# Reshaping a nanobody against a bacterial ABM domain-containing protein

The surface this nanobody covers on its target, a bacterial ABM domain-containing protein, has two parts. A helical region displays tyrosine, histidine and proline rings, and neighbouring strands carry a mixture of acidic and basic side chains.

Target sequence: MSKGNVVLVVNCRIKPGKVEELMAALNANAEAARTTEPGCLQFDVLVDPEDPTRIMYYEVYRDQAAIEAHAQTAHHKTWYTVGPPMLDVRERSDFIRVAP

Starting nanobody: QVQLQESGGGLVQPGGSLRLSCAASGFTVRSSEMSWVRQAPGEGREWVSVIERGLDNSYYVDSVKGRFTIARDNVKNTLYLLMDSLKSDDTAVYYCAKEASRTGGTFANYWGQGTQVTVSS

Modelled complex:
């Protein structure tokens, strides 16, 4: 049915005092995904300009198989060992990109 | 509505084992990222383990790796934490957590009431 790219929108609230460490780990995961995964088309890390603890990351994958491949990478597994301890909130929403 | 109810805690000797349960309603544990978090007296909450939705990948804080196992039972809609080789440092209230959902603009994770685990000789 749908062949559109899959988008993950992940909203987070970082624990006080953990912003620098969390962002370093998240940016490392994002860079590895962008540079080593052919199925990762985009991985943006966004911060609320008025609140450094409020962030979002925006991931675009070619298809569901690309997400499954991402989940098996060493950089994804490393992220999951360090990220959750530094977050108060993490919410993921999945979308199908219909445009551009 | 999302509800989480932990159980299975208790008093156990060092080296012992416990299985914690988290009965869930209002959502499907199979389709959610689920976590165990613990809080020792006078401490902040410490993340213990998380299980990813979909592929069932699981992850642990180093201090429990090899001793604790996170699992879910999709038939009973229940999350488990299987705890082996327990140490006094594992004494805490254990909470089951579900990743946040958008309800009235809230981003907070959902938590249960907690279950006490006490490891003492």
């Amino acid at each position: 049915m749908s062949k559109g790219n899959v988008v993950l929108v992940v909203n987070c609230r970082i624990k006080p005092g953990k912003v620098e460490e969390l962002m370093a780990a998240l940016n490392a995961n994002a860079e590895a995904a962008r540079t080593t995964e052919p199925g990762c088309l985009q991985f943006d890390v966004l911060v609320d300009p008025e609140d450094p603890t409020r962030i979002m990351y925006y991931e675009v994958y070619r298809d569901q198989a690309a997400i499954e491949a991402h989940a098996q990478t060493a950089h994804h597994k490393t992220w999951y060992t360090v990220g959750p301890p530094m977050l108060d909130v993490r919410e993921r929403s999945d979308f199908i990109r219909v445009a551009p | 509505q999302v509800q989480l109810q932990e159980s299975g805690g208790g008093l156990v000797q060092p080296g012992g084992s416990l299985r914690l349960s988290c009965a869930a309603s209002g959502f499907t544990v199979r389709s959610s990222e689920m976590s165990w978090v613990r809080q020792a007296p006078g401490e902040g909450r410490e993340w213990v383990s998380v299980i990813e939705r979909g592929l069932d990948n699981s992850y642990y804080v180093d201090s429990v790796k090899g001793r604790f196992t996170i699992a879910r039972d999709n038939v009973k809609n229940t999350l488990y934490l299987l705890m082996d080789s327990l140490k006094s440092d594992d004494t805490a209230v254990y909470y089951c957590a579900k990743e946040a959902s958008r309800t009235g603009g809230t981003f907070a994770n959902y938590w249960g009431q907690g279950t006490q685990v006490t490891v003492s000789s």

The structures and binding effects described here are model predictions, and experiments might show otherwise. Residues are numbered sequentially along each chain, not by an antibody scheme.

At the outset, the binder's Glu33, Val50, Glu52 and Tyr59 surround target Tyr80, while its framework Trp47 rests on target Pro84 and Pro85. On the strands, binder Glu33 and Glu99 form salt bridges with target Arg90, and binder Arg53 forms one with target Asp94. Every mutation is made in the binder, and each mutant is compared with the reference, meaning the best design so far.

## 1. Glu99Tyr, Ala100Tyr and Phe107Val

The likely effect of Glu99Tyr, Ala100Tyr and Phe107Val together is weaker predicted binding. In the reference, these CDR3 residues respectively pair with target Arg90, graze target Glu91 and lie against target Asn11. The mutant cannot be placed reliably on the target, so its contacts are unknown. Losing the salt bridge is a plausible cost, but the three effects cannot be separated.

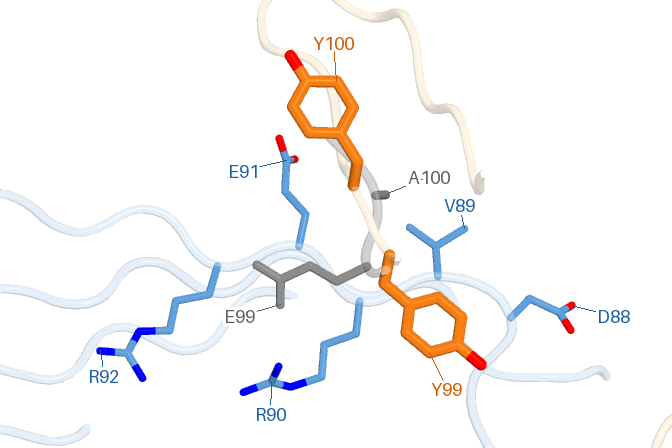
Ala100Tyr and Glu99Tyr laid onto the reference pose beside target Asp88 to Arg92, with old side chains gray, new ones orange and target residues blue. Dashes in these pictures mark polar contacts in a single prediction; some don't hold up in repeat predictions, and the text doesn't count them.

## 2. Glu33Asp

Glu33Asp is predicted to leave the nanobody an equally good binder. The shorter acid in CDR1 still presses against and hydrogen-bonds to target Tyr80, and it keeps the salt bridge with target Arg90. Binder Glu99 also settles against that arginine. Either acid seems able to do the job, and the reference keeps Glu33.

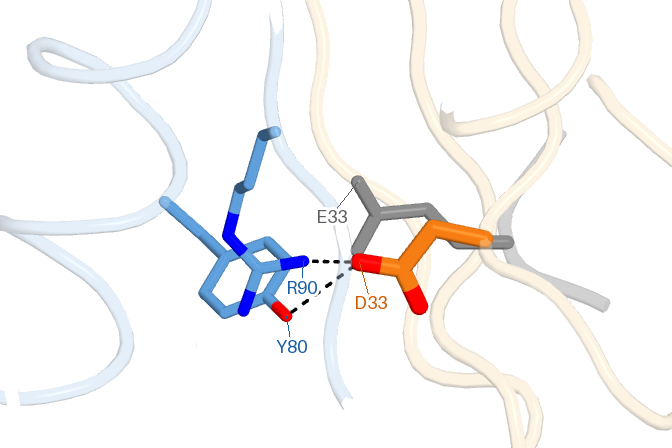
Glu33Asp with target Tyr80 and Arg90.

## 3. Glu33Arg

For Glu33Arg, the affinity prediction points down. Glutamate engages both Tyr80 and Arg90 of the target, whereas the mutant has no dependable binding geometry. Reversing the charge probably turns attraction to target Arg90 into repulsion, which fits the tolerance for aspartate. Glu33 stays.

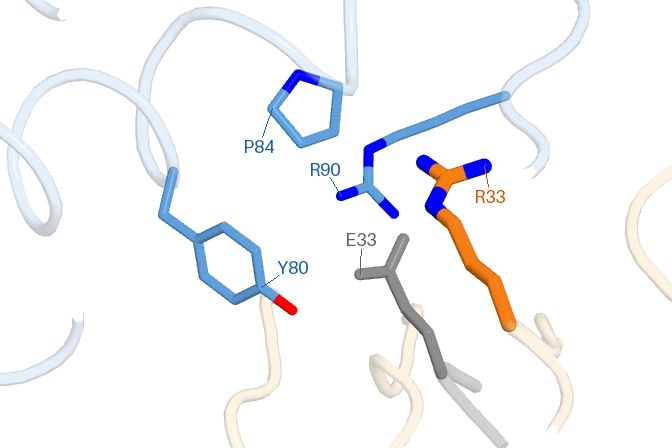
Glu33Arg with target Tyr80, Pro84 and Arg90.

## 4. Ala100Glu

As for Ala100Glu, the nanobody ends up binding worse in the model. This CDR3 alanine only brushes target Glu91, and the mutant's position is uncertain. A longer, acidic side chain may be crowded here or repelled by the target's glutamate. The mutation is dropped.

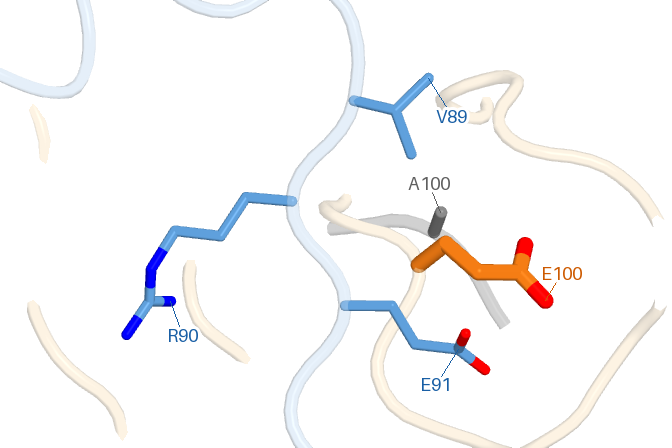
Ala100Glu laid onto the reference pose beside target Val89, Arg90 and Glu91.

## 5. Tyr59Val, Ala100Arg and Phe107Arg

The model suggests that Tyr59Val, Ala100Arg and Phe107Arg leave affinity lower than before. In the reference, CDR2 Tyr59 lies against target Lys77 and Tyr80, Ala100 sits by target Glu91, and Phe107 meets target Asn11. No trustworthy complex emerges for the mutant. Removing two aromatic rings could cost packing, and arginine may be too large for position 100. None of these mutations is kept.

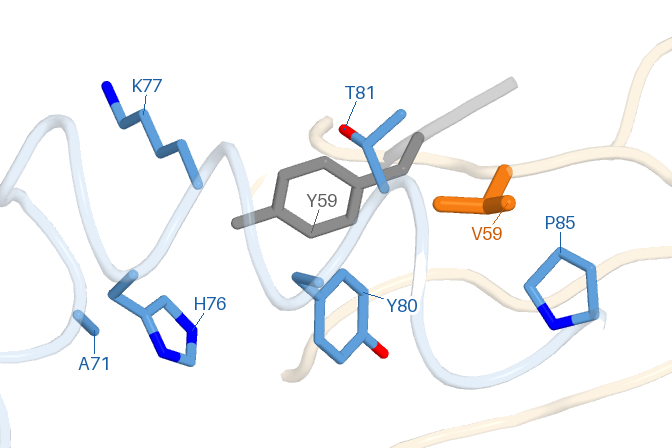
Tyr59Val with nearby target residues, including Lys77, Tyr80 and Thr81.

## 6. Leu55Gly, Asn57Asp and Asn109Thr

With Leu55Gly, Asn57Asp and Asn109Thr in place, the nanobody is expected to bind more loosely. In CDR2, Leu55 skims target Ala71 and Gln72, and Asn57 hydrogen-bonds to the backbone of that alanine. CDR3 Asn109 just reaches target Arg90. The new contacts are unresolved, but aspartate cannot donate a hydrogen bond as asparagine does, and glycine may loosen the loop. The reference stands.

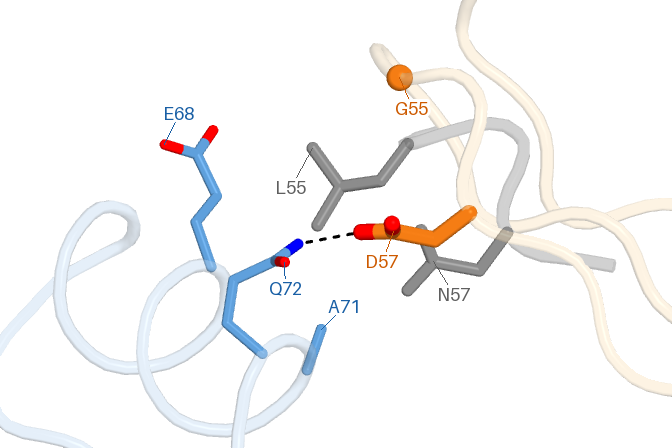
Asn57Asp and Leu55Gly with target Glu68, Ala71 and Gln72.

## 7. Thr103Val

The expected effect of Thr103Val is that binding gets neither stronger nor weaker. Neither side chain at this CDR3 position makes lasting contact with the target, which may be why exchanging a hydroxyl for a methyl matters little. Binder Glu99 gains a hydrogen bond to the backbone of target Arg92 without evident benefit, and the reference is unchanged.

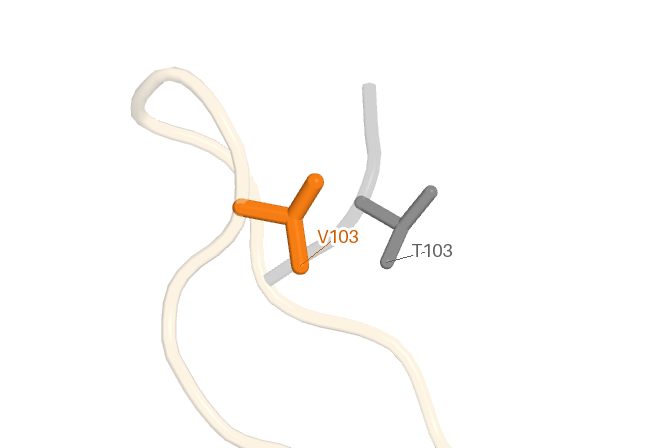
Thr103Val, with no target residue close enough to be drawn.

## 8. Glu52Gln

Glu52Gln leaves the nanobody a weaker binder in the prediction. This CDR2 glutamate hydrogen-bonds to target His76 and nestles against both that ring and target Tyr80. Glutamine is almost the same shape, yet the mutant finds no convincing fit. The site may need the negative charge, or the carboxylate's ability to accept hydrogen bonds at either oxygen. Glu52 stays.

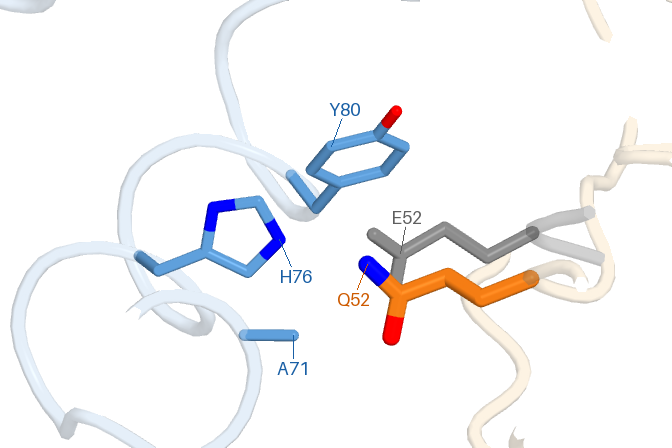
Glu52Gln with target Ala71, His76 and Tyr80.

## 9. Glu52His, Leu55Ala and Ser101Asn

Computed affinity falls with Glu52His, Leu55Ala and Ser101Asn. The reference has the Glu52 hydrogen bond to target His76, along with faint contacts from Leu55 to target Ala71 and Gln72 and from CDR3 Ser101 to target Glu91. The mutant's arrangement is uncertain. Loss of the carboxylate is a reasonable suspect given Glu52Gln, though the other mutations may contribute. All three are discarded.

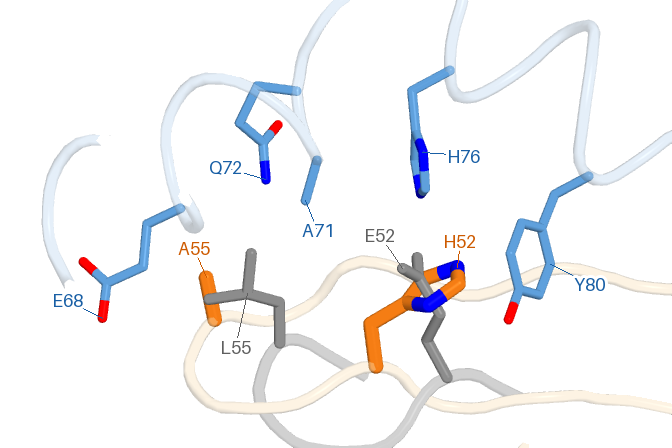
Glu52His and Leu55Ala with target Glu68, Ala71, Gln72, His76 and Tyr80.

## 10. Leu55Thr

With Leu55Thr, the nanobody is predicted to bind about as well as before. Leucine's glancing contact with target Ala71 and Gln72 disappears, while binder Asn109 gains a hydrogen bond to the backbone of target Asp88. Either leucine contributes little or the two changes offset each other. The starting design remains the reference.

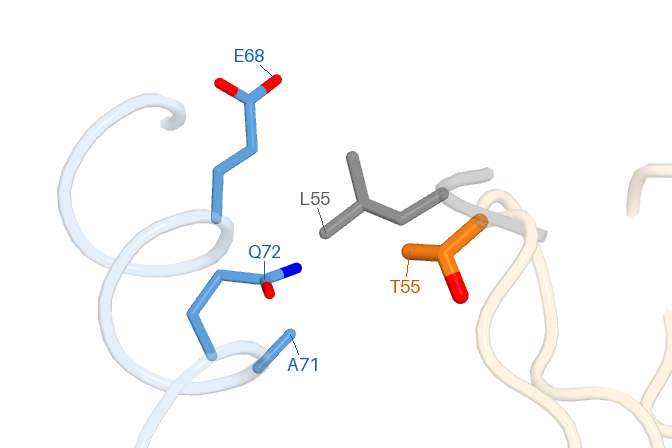
Leu55Thr with target Glu68, Ala71 and Gln72.

## 11. Leu55Phe, Thr103Val and Thr106Glu

The model suggests that Leu55Phe, Thr103Val and Thr106Glu leave affinity higher than before. Where leucine only skims the helix, phenylalanine lies against target Glu68 and Ala71. CDR3 positions 103 and 106 have no persistent target contact before or after.

The broad aromatic ring is the most visible explanation, especially as Thr103Val alone makes little difference. However, Leu55Phe is not tested by itself, so the credit belongs to the set. This mutant becomes the reference.

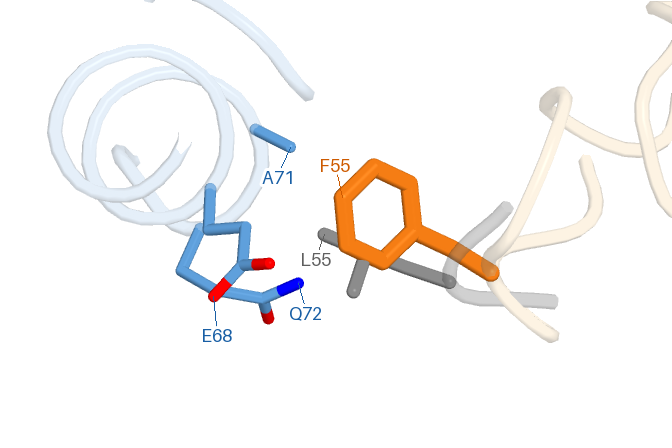
Leu55Phe with target Glu68, Ala71 and Gln72.

## 12. Ala108Ile

Once Ala108Ile is introduced, the nanobody is predicted to bind far more tightly. This CDR3 alanine grazes target Val89, and isoleucine holds no consistent target contact, so the contacts do not explain the gain. A bulkier, branched side chain might steady the loop, though that is conjecture. Ile108 joins the reference.

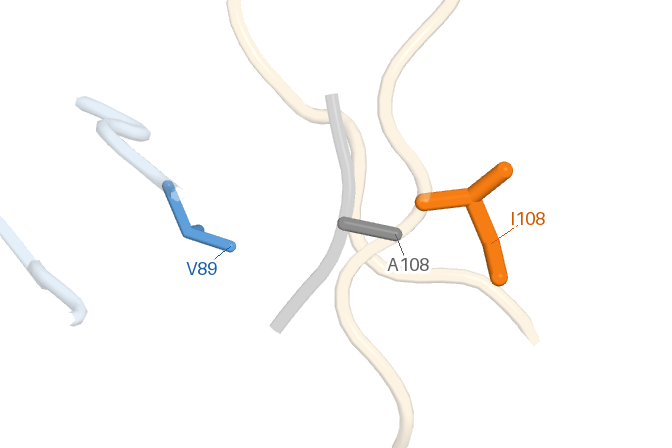
Ala108Ile with target Val89.

## 13. Met34Thr, Phe55Gly and Asn57Ile

The predicted effect of Met34Thr, Phe55Gly and Asn57Ile is that binding gets much weaker. In the reference, Phe55 covers target Ile67, Glu68 and Ala71, while Asn57 hydrogen-bonds to target Gln72 and the backbone of target Ala71. CDR1 Met34 has no regular partner on the target.

The mutant cannot be positioned with confidence. Glycine has no side chain to pack and isoleucine's cannot hydrogen-bond, so the hold on the helix probably suffers. Replacing methionine could also disturb the nanobody's core. The set is rejected.

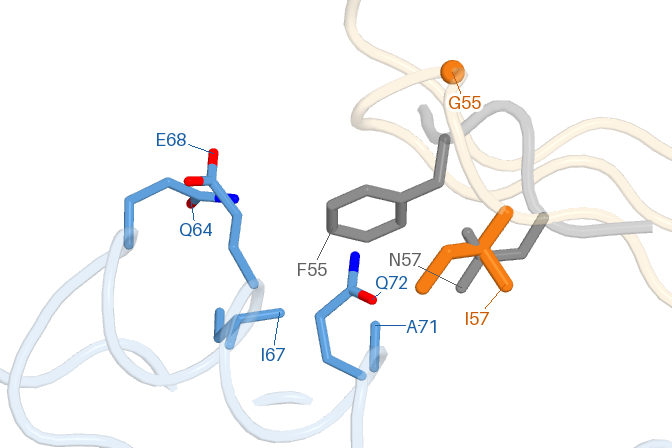
Asn57Ile and Phe55Gly with target Gln64, Ile67, Glu68, Ala71 and Gln72.

## 14. Ser31Asn, Arg102Leu and Gly104Arg

Ser31Asn, Arg102Leu and Gly104Arg leave the nanobody a stronger binder in the model. Position 102 lightly touches target Glu91 as either arginine or leucine, and neither position 31 in CDR1 nor 104 in CDR3 engages the target steadily before or after. The contacts offer no explanation, although replacing a flexible glycine might restrain CDR3. All three mutations pass into the reference.

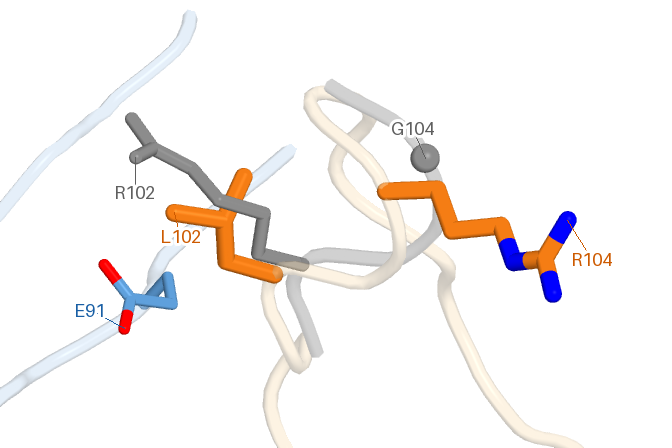
Arg102Leu and Gly104Arg with target Glu91.

## 15. Glu99Asp

For Glu99Asp, computed affinity drops sharply. Aspartate still touches target Arg90 but no longer forms the salt bridge. Elsewhere in CDR3, Phe107 loses its packing against target Glu91, and Asn109 loses its hydrogen bond to the backbone of target Asp88. A hydrogen bond gained between binder Asn57 and target Gln72 does not compensate.

The charge is unchanged, so reach is the likely issue: the shortening tolerated at position 33 appears to unsettle the loop here. Glu99 stays.

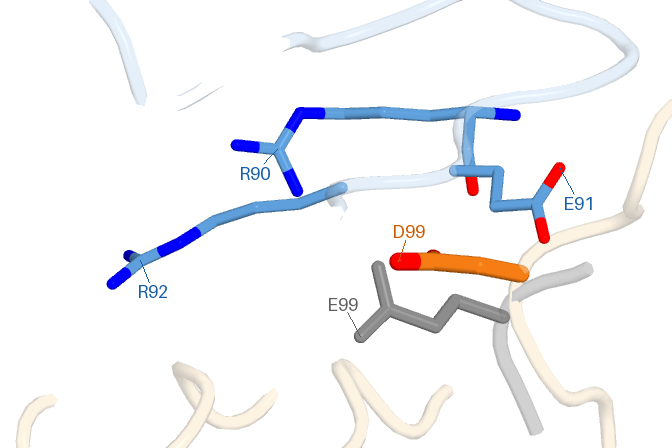
Glu99Asp with target Arg90, Glu91 and Arg92.

## 16. Glu52Met, Ser101Glu and Phe107Leu

As for Glu52Met, Ser101Glu and Phe107Leu, the nanobody ends up with far worse predicted binding. In the reference, Glu52 hydrogen-bonds to target His76, Ser101 brushes target Glu91, and Phe107 spans target Asn11, Val89 and Glu91. The mutant yields no reliable complex. A lost carboxylate, a new acid near target Glu91 and a missing ring could each contribute. The reference is retained.

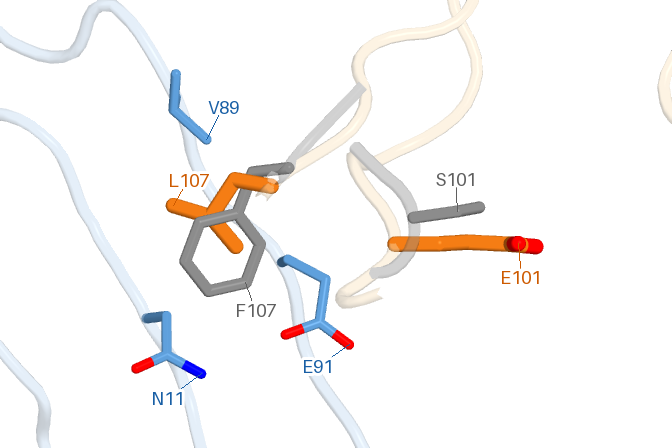
Phe107Leu and Ser101Glu with target Asn11, Val89 and Glu91.

## The resulting design

The best design is mutant 14, which is predicted to bind far better than the starting nanobody. It carries Ser31Asn, Leu55Phe, Arg102Leu, Thr103Val, Gly104Arg, Thr106Glu and Ala108Ile, and its interface is modelled with confidence.

Final sequence: QVQLQESGGGLVQPGGSLRLSCAASGFTVRNSEMSWVRQAPGEGREWVSVIERGFDNSYYVDSVKGRFTIARDNVKNTLYLLMDSLKSDDTAVYYCAKEASLVRGEFINYWGQGTQVTVSS

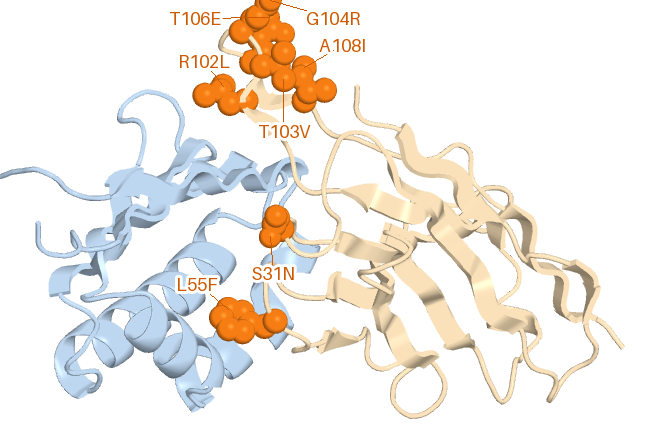
The whole final complex, with the target pale blue, the binder pale orange and side chains that differ from the start as orange spheres.

## What this target wants from a binder

The predictions favor three well-placed acids on the binder. Position 33 accepts glutamate or aspartate beside target Tyr80 and Arg90. Position 99 appears to need glutamate's full length to pair with that same arginine, and position 52 prefers glutamate even over glutamine at target His76.

Favored designs also carry aromatic rings: Phe55 and Tyr59 on the helical region, and Phe107 on the strands. The evidence for these, and for the hydrogen-bonding Asn57, comes from combined mutations. Binder Trp47, Val50 and Arg53 also line the interface but are never varied. Away from direct contact, the predictions strongly favor isoleucine at position 108, so a loop residue can matter without gripping the target.

The changes to avoid, by these predictions, are reversing the charge at binder position 33, neutralizing 52, shortening 99 and replacing the small Ala100 with glutamate. Combinations that put other large residues at 100, replace Asn57 or strip out the aromatic rings also fare poorly.